# Swaps in a nanobody against a TenpIN family toxin

Target, a type III toxin-antitoxin TenpIN family toxin from Actinobacillus: MLVKILGCDFAIPLHSNIKKGFILGINQETGIKHGLDYLKAICITDKTKYIGDRYYLKERQEFNKINNAQKHIIQEFEKFVKKYIKAVQEQNENILRTNYRNTTLVYYHHLLGITTK

Starting binder, a 125-residue nanobody numbered sequentially along its chain: QVQLQESGGGLVQAGGSLRLSCAASGGTVSKLSVGWFRQAPGKEREFVAASYAYNGDTYYADSVRGRFTISRDNAKNTVYLEMNSLKPEDTAVYYCAATDDDYGDLDEGHDYDFWGQGTQVTVSS

Modelled complex:
């Protein structure tokens, strides 16, 4: 899913076993969640080069869930990124090690307006 | 500032039922993701049940699936945990938790911003 927030274009991938994101389904026996993975969002600097990372929605219900939730997803993803920016600026290691473990957002500090020292 | 207050705990015989309540103030339950956790003496706090704000999806720990039900009453701004077929191993302090973020892993305690003080449930054999 492509979203524009904070002046950046993000591609949010569809993954299994997600920890932060928009939940499309939960395996009730294992508790494993799948959906749009906010931790693994990729900032796209050249939209004309974004050609390969299509996801297949396996069911029409999942496609409808995303379409019906676009405004909600944009709002929640923007809040997620804003909280990441704040945590980095405040050097809040507890939040970064728990809520943002292994996030791809570390690669986009310059685009997000985070000054590195 | 969301505040949570649990109630409805107590002593119950094995096989019995109990309903816990979690009253919210300073926030609207319909806009919160909510969860129940429990901690027995000498053990780590463990996940019991959760419900997402946006779509109301629920899920449960394996140990309580089919016996416990999480629900909401938006008119009373309250979350419930209905506990049926209670066992002595269900004895614990039960905590209500909430967050206004709808993107977290709700079986992880660190994803919740607001916590109640807990209510004791004791199941006798």
């Amino acid at each position: 899913m492509l979203v524009k927030i904070l002046g950046c274009d993000f591609a949010i991938p569809l993954h299994s076993n997600i920890k932060k994101g928009f939940i499309l389904g939960i395996n009730q026996e294992t508790g494993i969640k799948h959906g749009l993975d906010y931790l693994k969002a990729i900032c796209i600097t050249d939209k004309t080069k974004y050609i390969g990372d299509r996801y297949y929605l396996k069911e029409r219900q999942e496609f409808n869930k995303i379409n019906n939730a676009q405004k909600h997803i944009i709002q929640e993803f923007e809040k997620f990124v804003k909280k990441y920016i704040k945590a980095v600026q405040e050097q809040n290691e507890n939040i970064l090690r728990t809520n943002y473990r292994n996030t791809t957002l570390v690669y986009y500090h310059h685009l997000l307006g985070i000054t590195t020292k | 500032q969301v505040q949570l207050q649990e109630s409805g705990g107590g002593l119950v015989q094995a096989g019995g039922s109990l309903r816990l309540s979690c009253a919210a103030s300073g926030g609207t339950v319909s806009k919160l993701s909510v969860g129940w956790f429990r901690q027995a003496p000498g053990k780590e706090r463990e996940f019991v049940a959760a419900s997402y704000a946006y779509n109301g999806d629920t899920y449960y720990a394996d140990s309580v699936r089919g016996r416990f039900t999480i629900s909401r009453d938006n008119a009373k701004n309250t979350v419930y945990l209905e506990m049926n077929s209670l066992k002595p191993e269900d004895t614990a302090v039960y905590y209500c938790a909430a967050t206004d973020d709808d993107y977290g892993d709700l079986d992880e305690g660190h994803d919740y911003d607001f916590w109640g003080q807990g209510t004791q449930v004791t199941v006798s054999s």

The site spans target strands carrying Gly21, Phe22, Ile23, Ile26 and Lys33, loops carrying Lys19, Lys20, Gln28 and Tyr38, and helices carrying His72, Glu76, Lys79, Phe80, Lys83, Thr98 and Asn99. All structures and outcomes here are model predictions that no experiment has checked. Every swap is in the binder, and each mutant is compared with the reference, the best design so far.

## Phenylalanine in place of Tyr103

Tyr103, in CDR3, packs against target Gly21, Tyr38, Glu76 and Phe80 and forms a backbone hydrogen bond with Gly21. With phenylalanine, the mutant is predicted to bind about equally well, so the reference stands. The ring keeps every contact and adds target Lys79, suggesting that the hydroxyl is dispensable.

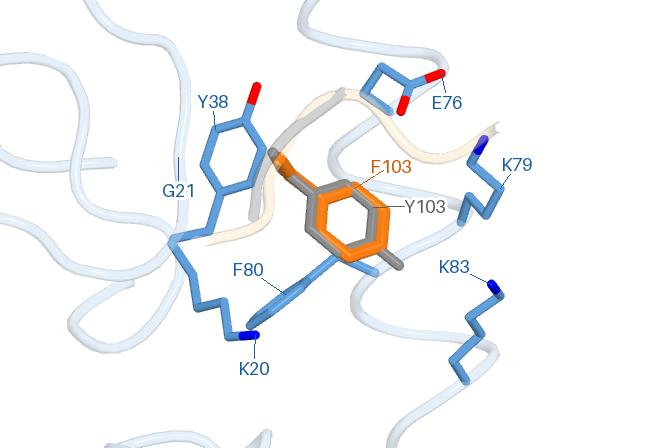
Phenylalanine (orange) in place of Tyr103 (gray), with target residues in blue, including Gly21, Tyr38 and Phe80. In every panel, a dashed line is a polar contact in that particular model; a bond that most other predictions lack is treated as absent in the text.

## Leucine in place of Tyr103

Leucine replaces the same ring between target Gly21 and Phe80. This mutant underperforms badly in silico, and the model cannot place it reliably. Hydrophobicity alone seems insufficient without a flat aromatic face.

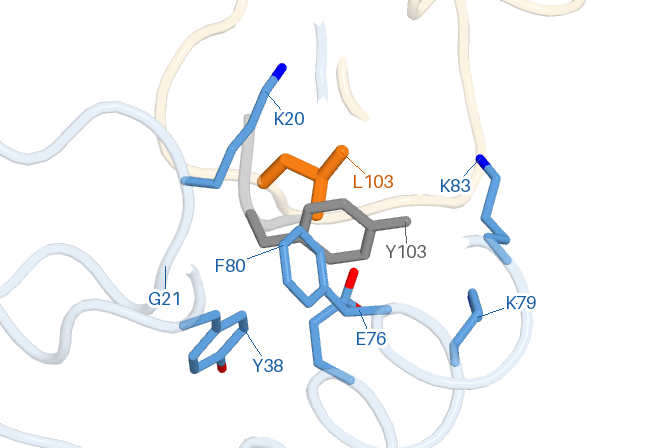
Leucine in place of Tyr103, near target Gly21, Tyr38 and Phe80.

## Asparagine, arginine and valine in place of Tyr54, Tyr59 and Asp101

In CDR2, Tyr54 lies against target Phe22, Ala69 and His72, and Tyr59 against Ile26 and Lys33. In CDR3, Asp101 forms salt bridges with target Lys79 and Lys83, though it sits near the like-charged Glu76. The triple mutant is less likely to bind, by the model.

Asn54 retains only target His72, Arg59 finds no stable partner, and Val101 touches the lysines without balancing their charge. The hydrogen bonds to target Gln28 also disappear. Any of the swaps could be responsible.

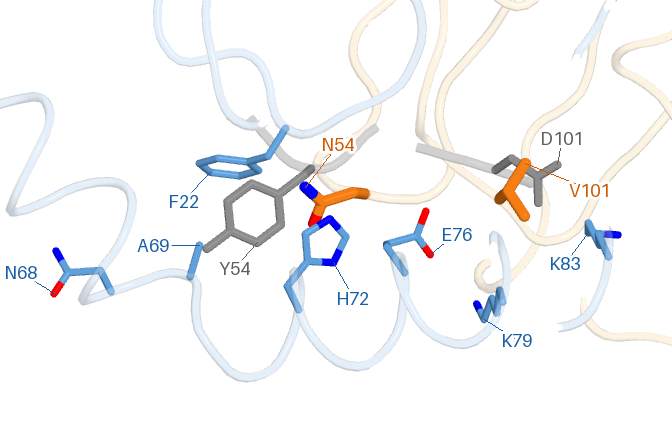
Valine in place of Asp101 and asparagine in place of Tyr54, with target Phe22, His72, Lys79 and Lys83.

## Tyrosine in place of Asp111

Asp111, in CDR3, forms a salt bridge with target Lys20. Tyrosine here is predicted to bind worse. It only grazes the lysine, and bonds to target Gln28 and Lys19 are lost elsewhere. The position probably needs a negative charge.

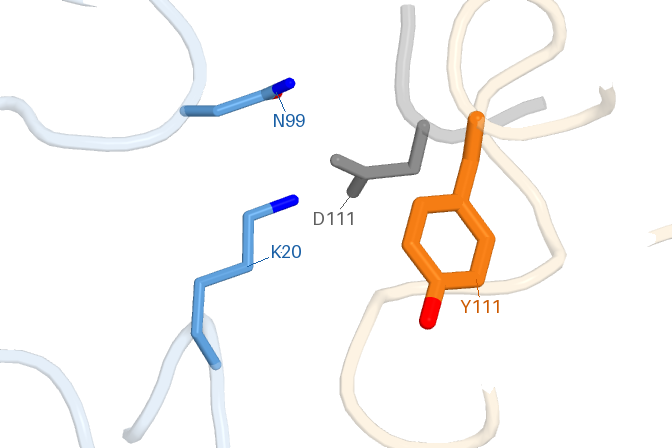
Tyrosine in place of Asp111, near target Lys20 and Asn99.

## Proline in place of Ser33

Ser33, in CDR1, has no lasting contact with the target. The proline mutant outperforms in silico and becomes the reference. Proline stays clear of the target too, but binder Asn55 gains a hydrogen bond to the target's Ile23 backbone, and Asp101 packs against target Lys83. Proline restricts the backbone, so it may steady the neighboring loops.

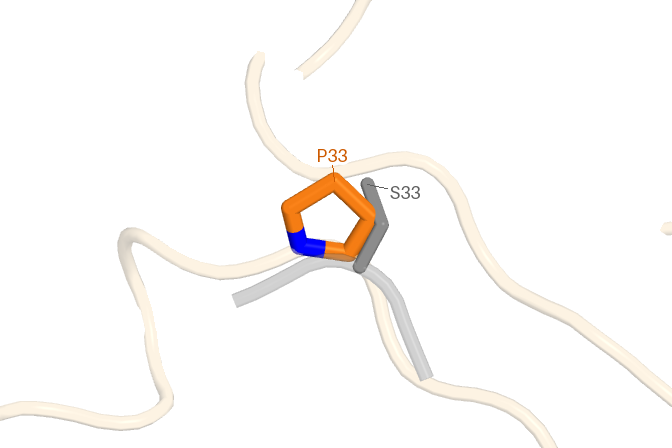
Proline in place of Ser33, with no target residue near enough to show.

## Tyrosine in place of His110

His110, in CDR3, rests on target Thr98 and hydrogen-bonds to Asn99. Tyrosine leaves predicted binding essentially unchanged, and the reference keeps histidine. The new ring packs against both residues, perhaps offsetting the lost bond.

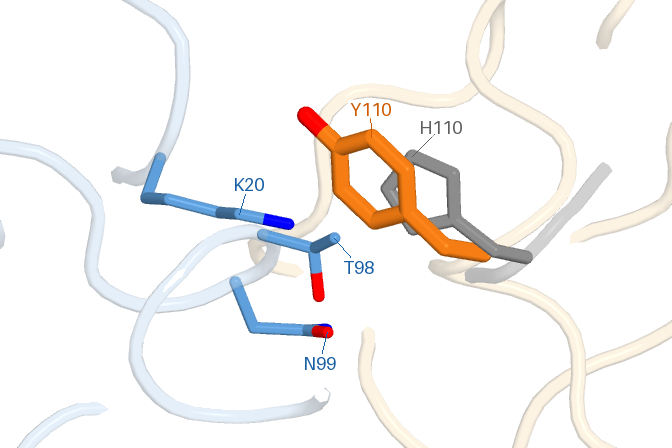
Tyrosine in place of His110, beside target Thr98 and Asn99.

## Asparagine, tyrosine and glutamate in place of Asp107, His110 and Asp111

In CDR3, Asp107 pairs with target Lys33, His110 meets Thr98 and Asn99, and Asp111 pairs with Lys20. This mutant is more likely to bind, by the model, and all three swaps enter the reference.

Asn107 merely brushes target Lys33, Tyr110 packs against Thr98 and Asn99, and Glu111 maintains the Lys20 salt bridge. Tyr110 was neutral alone, but this mutant cannot apportion the credit.

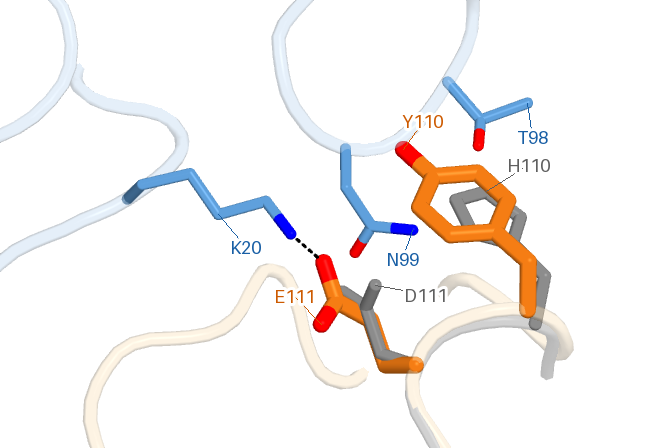
Tyrosine in place of His110 and glutamate in place of Asp111, with target Lys20, Thr98 and Asn99.

## Aspartate in place of Glu111

This swap restores the shorter acid where Glu111 pairs with target Lys20. The mutant underperforms in silico, so glutamate stays. Aspartate still forms the salt bridge, so the listed partners do not explain the drop, though glutamate's extra carbon may allow a more comfortable reach. The reversal supports a contribution from Glu111 to the preceding gain.

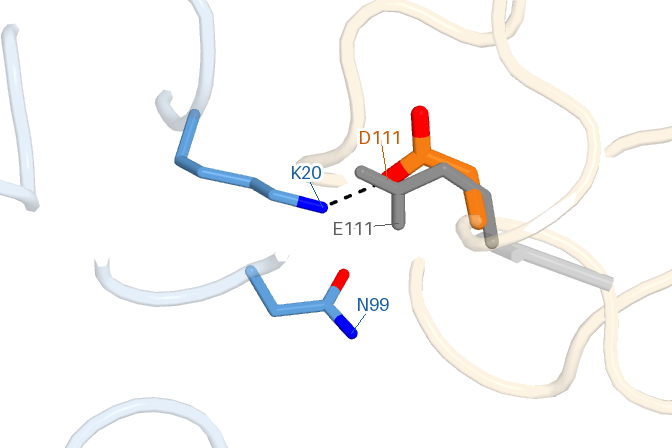
Aspartate in place of Glu111, near target Lys20 and Asn99.

## Glutamate in place of Asp102

Asp102, in CDR3, packs against and hydrogen-bonds to target His72, while its backbone bonds to Glu76. Lengthening it gives a mutant predicted to bind worse. Glutamate touches both residues but loses the His72 bond, and CDR2 loses bonds to target Asn68, Ile23 and Gln28. The shorter acid appears to fit this spacing better.

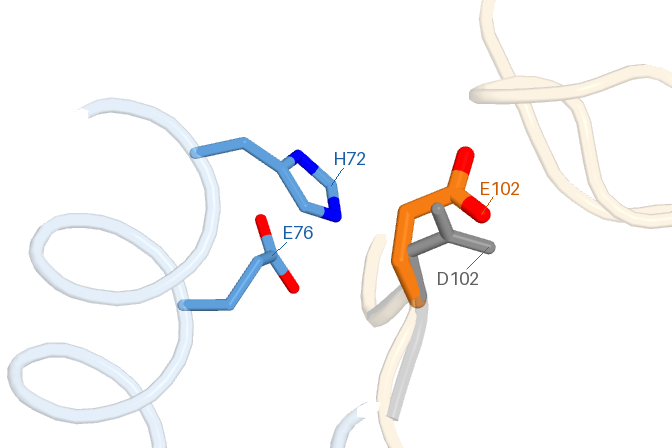
Glutamate in place of Asp102, beside target His72 and Glu76.

## Leucine in place of Asn55

Asn55, in CDR2, hydrogen-bonds to the backbone of target Ile23. By the model, the leucine mutant is more likely to bind, and it takes over as the reference. Leucine gives up the bond and packs against target Phe22. Covering that hydrophobic ring is probably worth more than a polar contact that water can also supply.

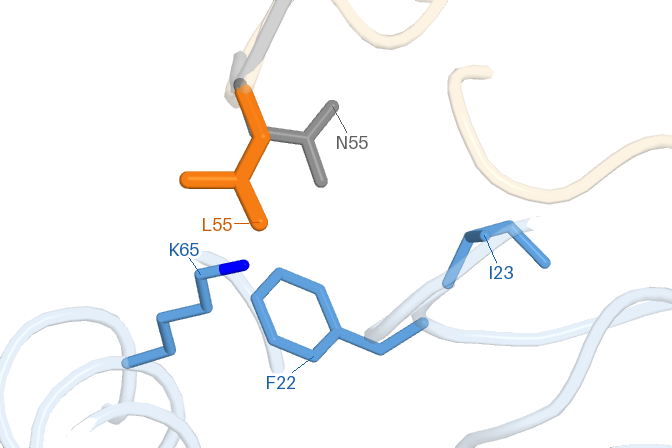
Leucine in place of Asn55, near target Phe22, Ile23 and Lys65.

## Leucine in place of Asp57

Asp57, in CDR2, touches target Ile26. With leucine, the mutant performs on a par with the reference in silico and is not kept. Leucine spreads along target Ile23, Leu24, Gly25 and Ile26, while binder Asp105 stops packing against target Lys19. The wider contact brings no evident gain.

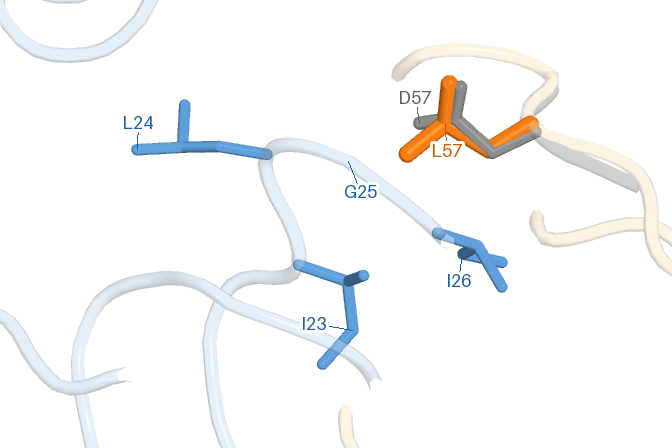
Leucine in place of Asp57, along target Ile23 to Ile26.

## Histidine, glutamate and threonine in place of Asp57, Asp100 and Asp101

Asp57 touches target Ile26, Asp100 bonds through its backbone to Lys79, and Asp101 pairs with Lys79 and Lys83. The mutant is about as likely to bind, by the model, and the reference holds.

His57 adds packing and a hydrogen bond to the target's Leu24 backbone, Glu100 preserves the backbone bond, and Thr101 loses both salt bridges. Gains and losses may cancel, or these side chains may matter little.

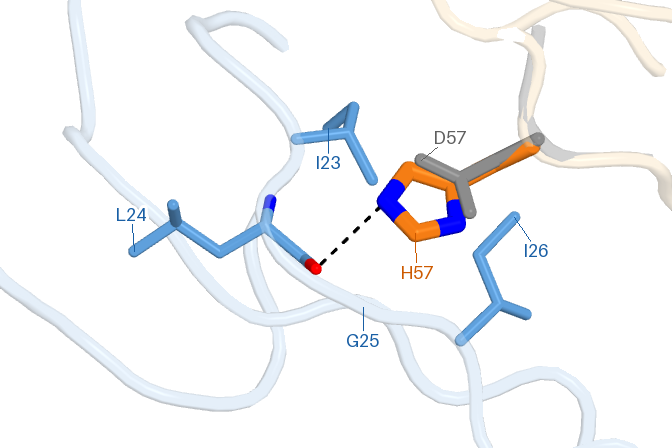
Histidine in place of Asp57, along target Ile23 to Ile26.

## Tryptophan, glycine and asparagine in place of Tyr52, Asp100 and Tyr103

Tyr52, in CDR2, packs against target Ile23, Ile26 and Lys33. Asp100 bonds to target Lys79, and Tyr103 sits between Gly21 and Phe80. This mutant is predicted to bind far worse, and no dependable pose emerges. Losing the ring at 103 is a plausible cause, but tryptophan's bulk and glycine's flexibility may contribute.

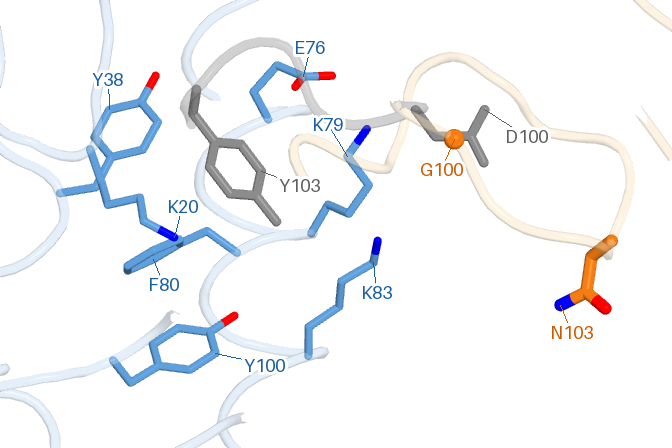
Asparagine in place of Tyr103 and glycine in place of Asp100, overlaid on the reference pose near target Tyr38, Lys79 and Phe80.

## Asparagine, leucine and aspartate in place of Asp101, Tyr103 and Asn107

Asp101 pairs with target Lys79 and Lys83, Tyr103 packs against Gly21, Tyr38, Glu76 and Phe80, and Asn107 grazes Lys33. In silico, the mutant underperforms by a wide margin.

Asn101 forms no salt bridges, and Asp107 fails to regain one. Leu103 touches only target Lys20 and Phe80, and binder Asp102 releases target His72. Leucine is the main suspect, given its earlier result alone.

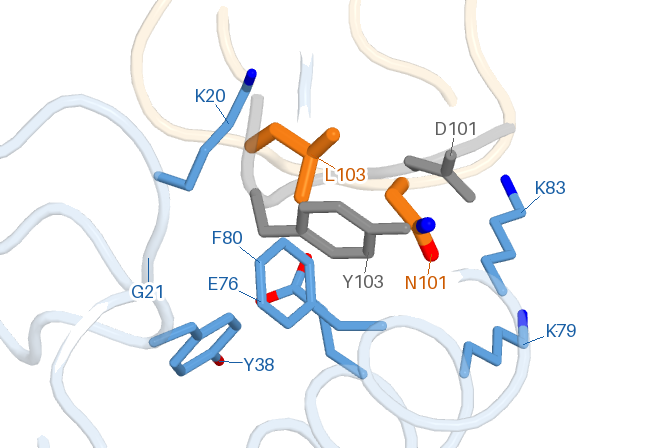
Leucine in place of Tyr103 and asparagine in place of Asp101, with target Lys20, Lys79, Phe80 and Lys83.

## Serine in place of Tyr103

A small polar side chain replaces the ring that reaches target Phe80. The mutant is less likely to bind, by the model. Serine keeps the backbone bond to target Gly21 but misses Phe80. Binder Asp101 trades target Lys79 and Lys83 for Lys20, and Asp102 loses its bond to target His72. The ring may therefore help position its neighbors.

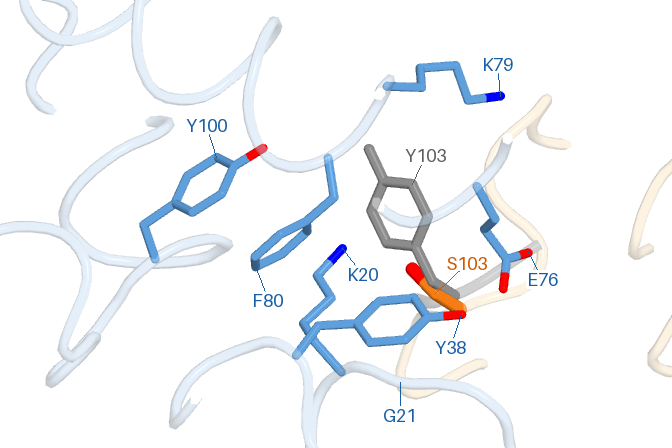
Serine in place of Tyr103, near target Gly21, Tyr38 and Phe80.

## Arginine in place of Tyr103

A long, positive side chain replaces the ring among target Gly21, Tyr38, Glu76 and Phe80. Predicted binding is much worse. Arginine reaches Phe80 but loses the Gly21 backbone bond and brings its charge close to target Lys83. Repulsion likely compounds the loss of the ring.

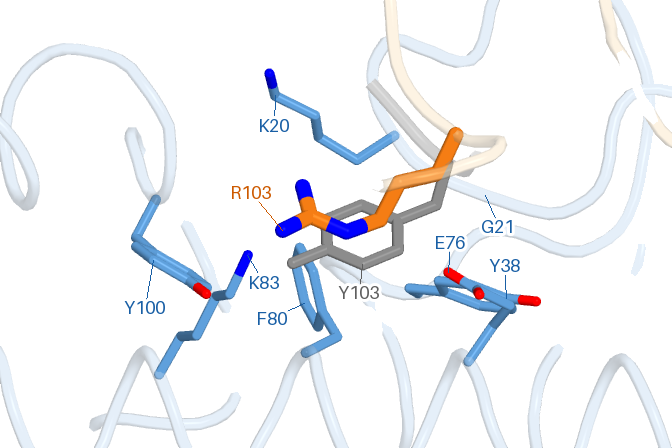
Arginine in place of Tyr103, near target Gly21, Phe80 and Lys83.

## Threonine in place of Asp102

Asp102 bonds to target His72 and, through its backbone, to Glu76. The threonine mutant underperforms severely in silico. It makes a hydrogen bond to Glu76 but leaves His72 entirely. Both replacements tried here lose the His72 bond, which suggests that it matters.

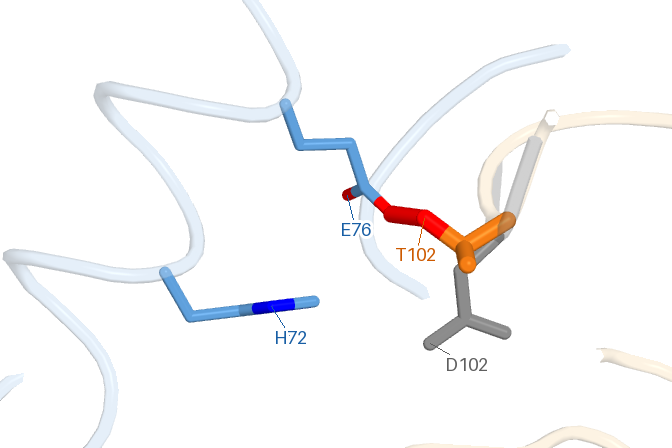
Threonine in place of Asp102, beside target His72 and Glu76.

## The final design

The best design carries Pro33, Leu55, Asn107, Tyr110 and Glu111. It is predicted to bind far better than the starting nanobody, with moderate confidence in the modelled interface.

Final sequence: QVQLQESGGGLVQAGGSLRLSCAASGGTVSKLPVGWFRQAPGKEREFVAASYAYLGDTYYADSVRGRFTISRDNAKNTVYLEMNSLKPEDTAVYYCAATDDDYGDLNEGYEYDFWGQGTQVTVSS

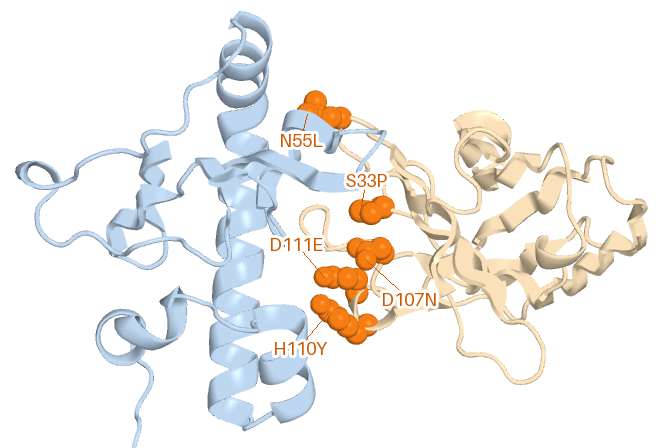
The final complex, with the target pale blue, the binder pale orange and the changed side chains as orange spheres.

## What this target wants

The predictions favor an aromatic ring at binder position 103, against target Gly21, Tyr38 and Phe80. They also favor aspartate at 102 for target His72, glutamate at 111 for target Lys20, leucine at 55 for target Phe22, and proline at 33 away from the interface.

Binder Tyr52, Tyr54 and Tyr59 supply further packing, and Asp101 and Asp105 pair with target lysines, though none of these was tested alone. Positions 57 and 110 tolerate the swaps tried. The predictions argue against non-aromatic residues at 103, a longer acid or threonine at 102, and tyrosine in place of the acid at 111.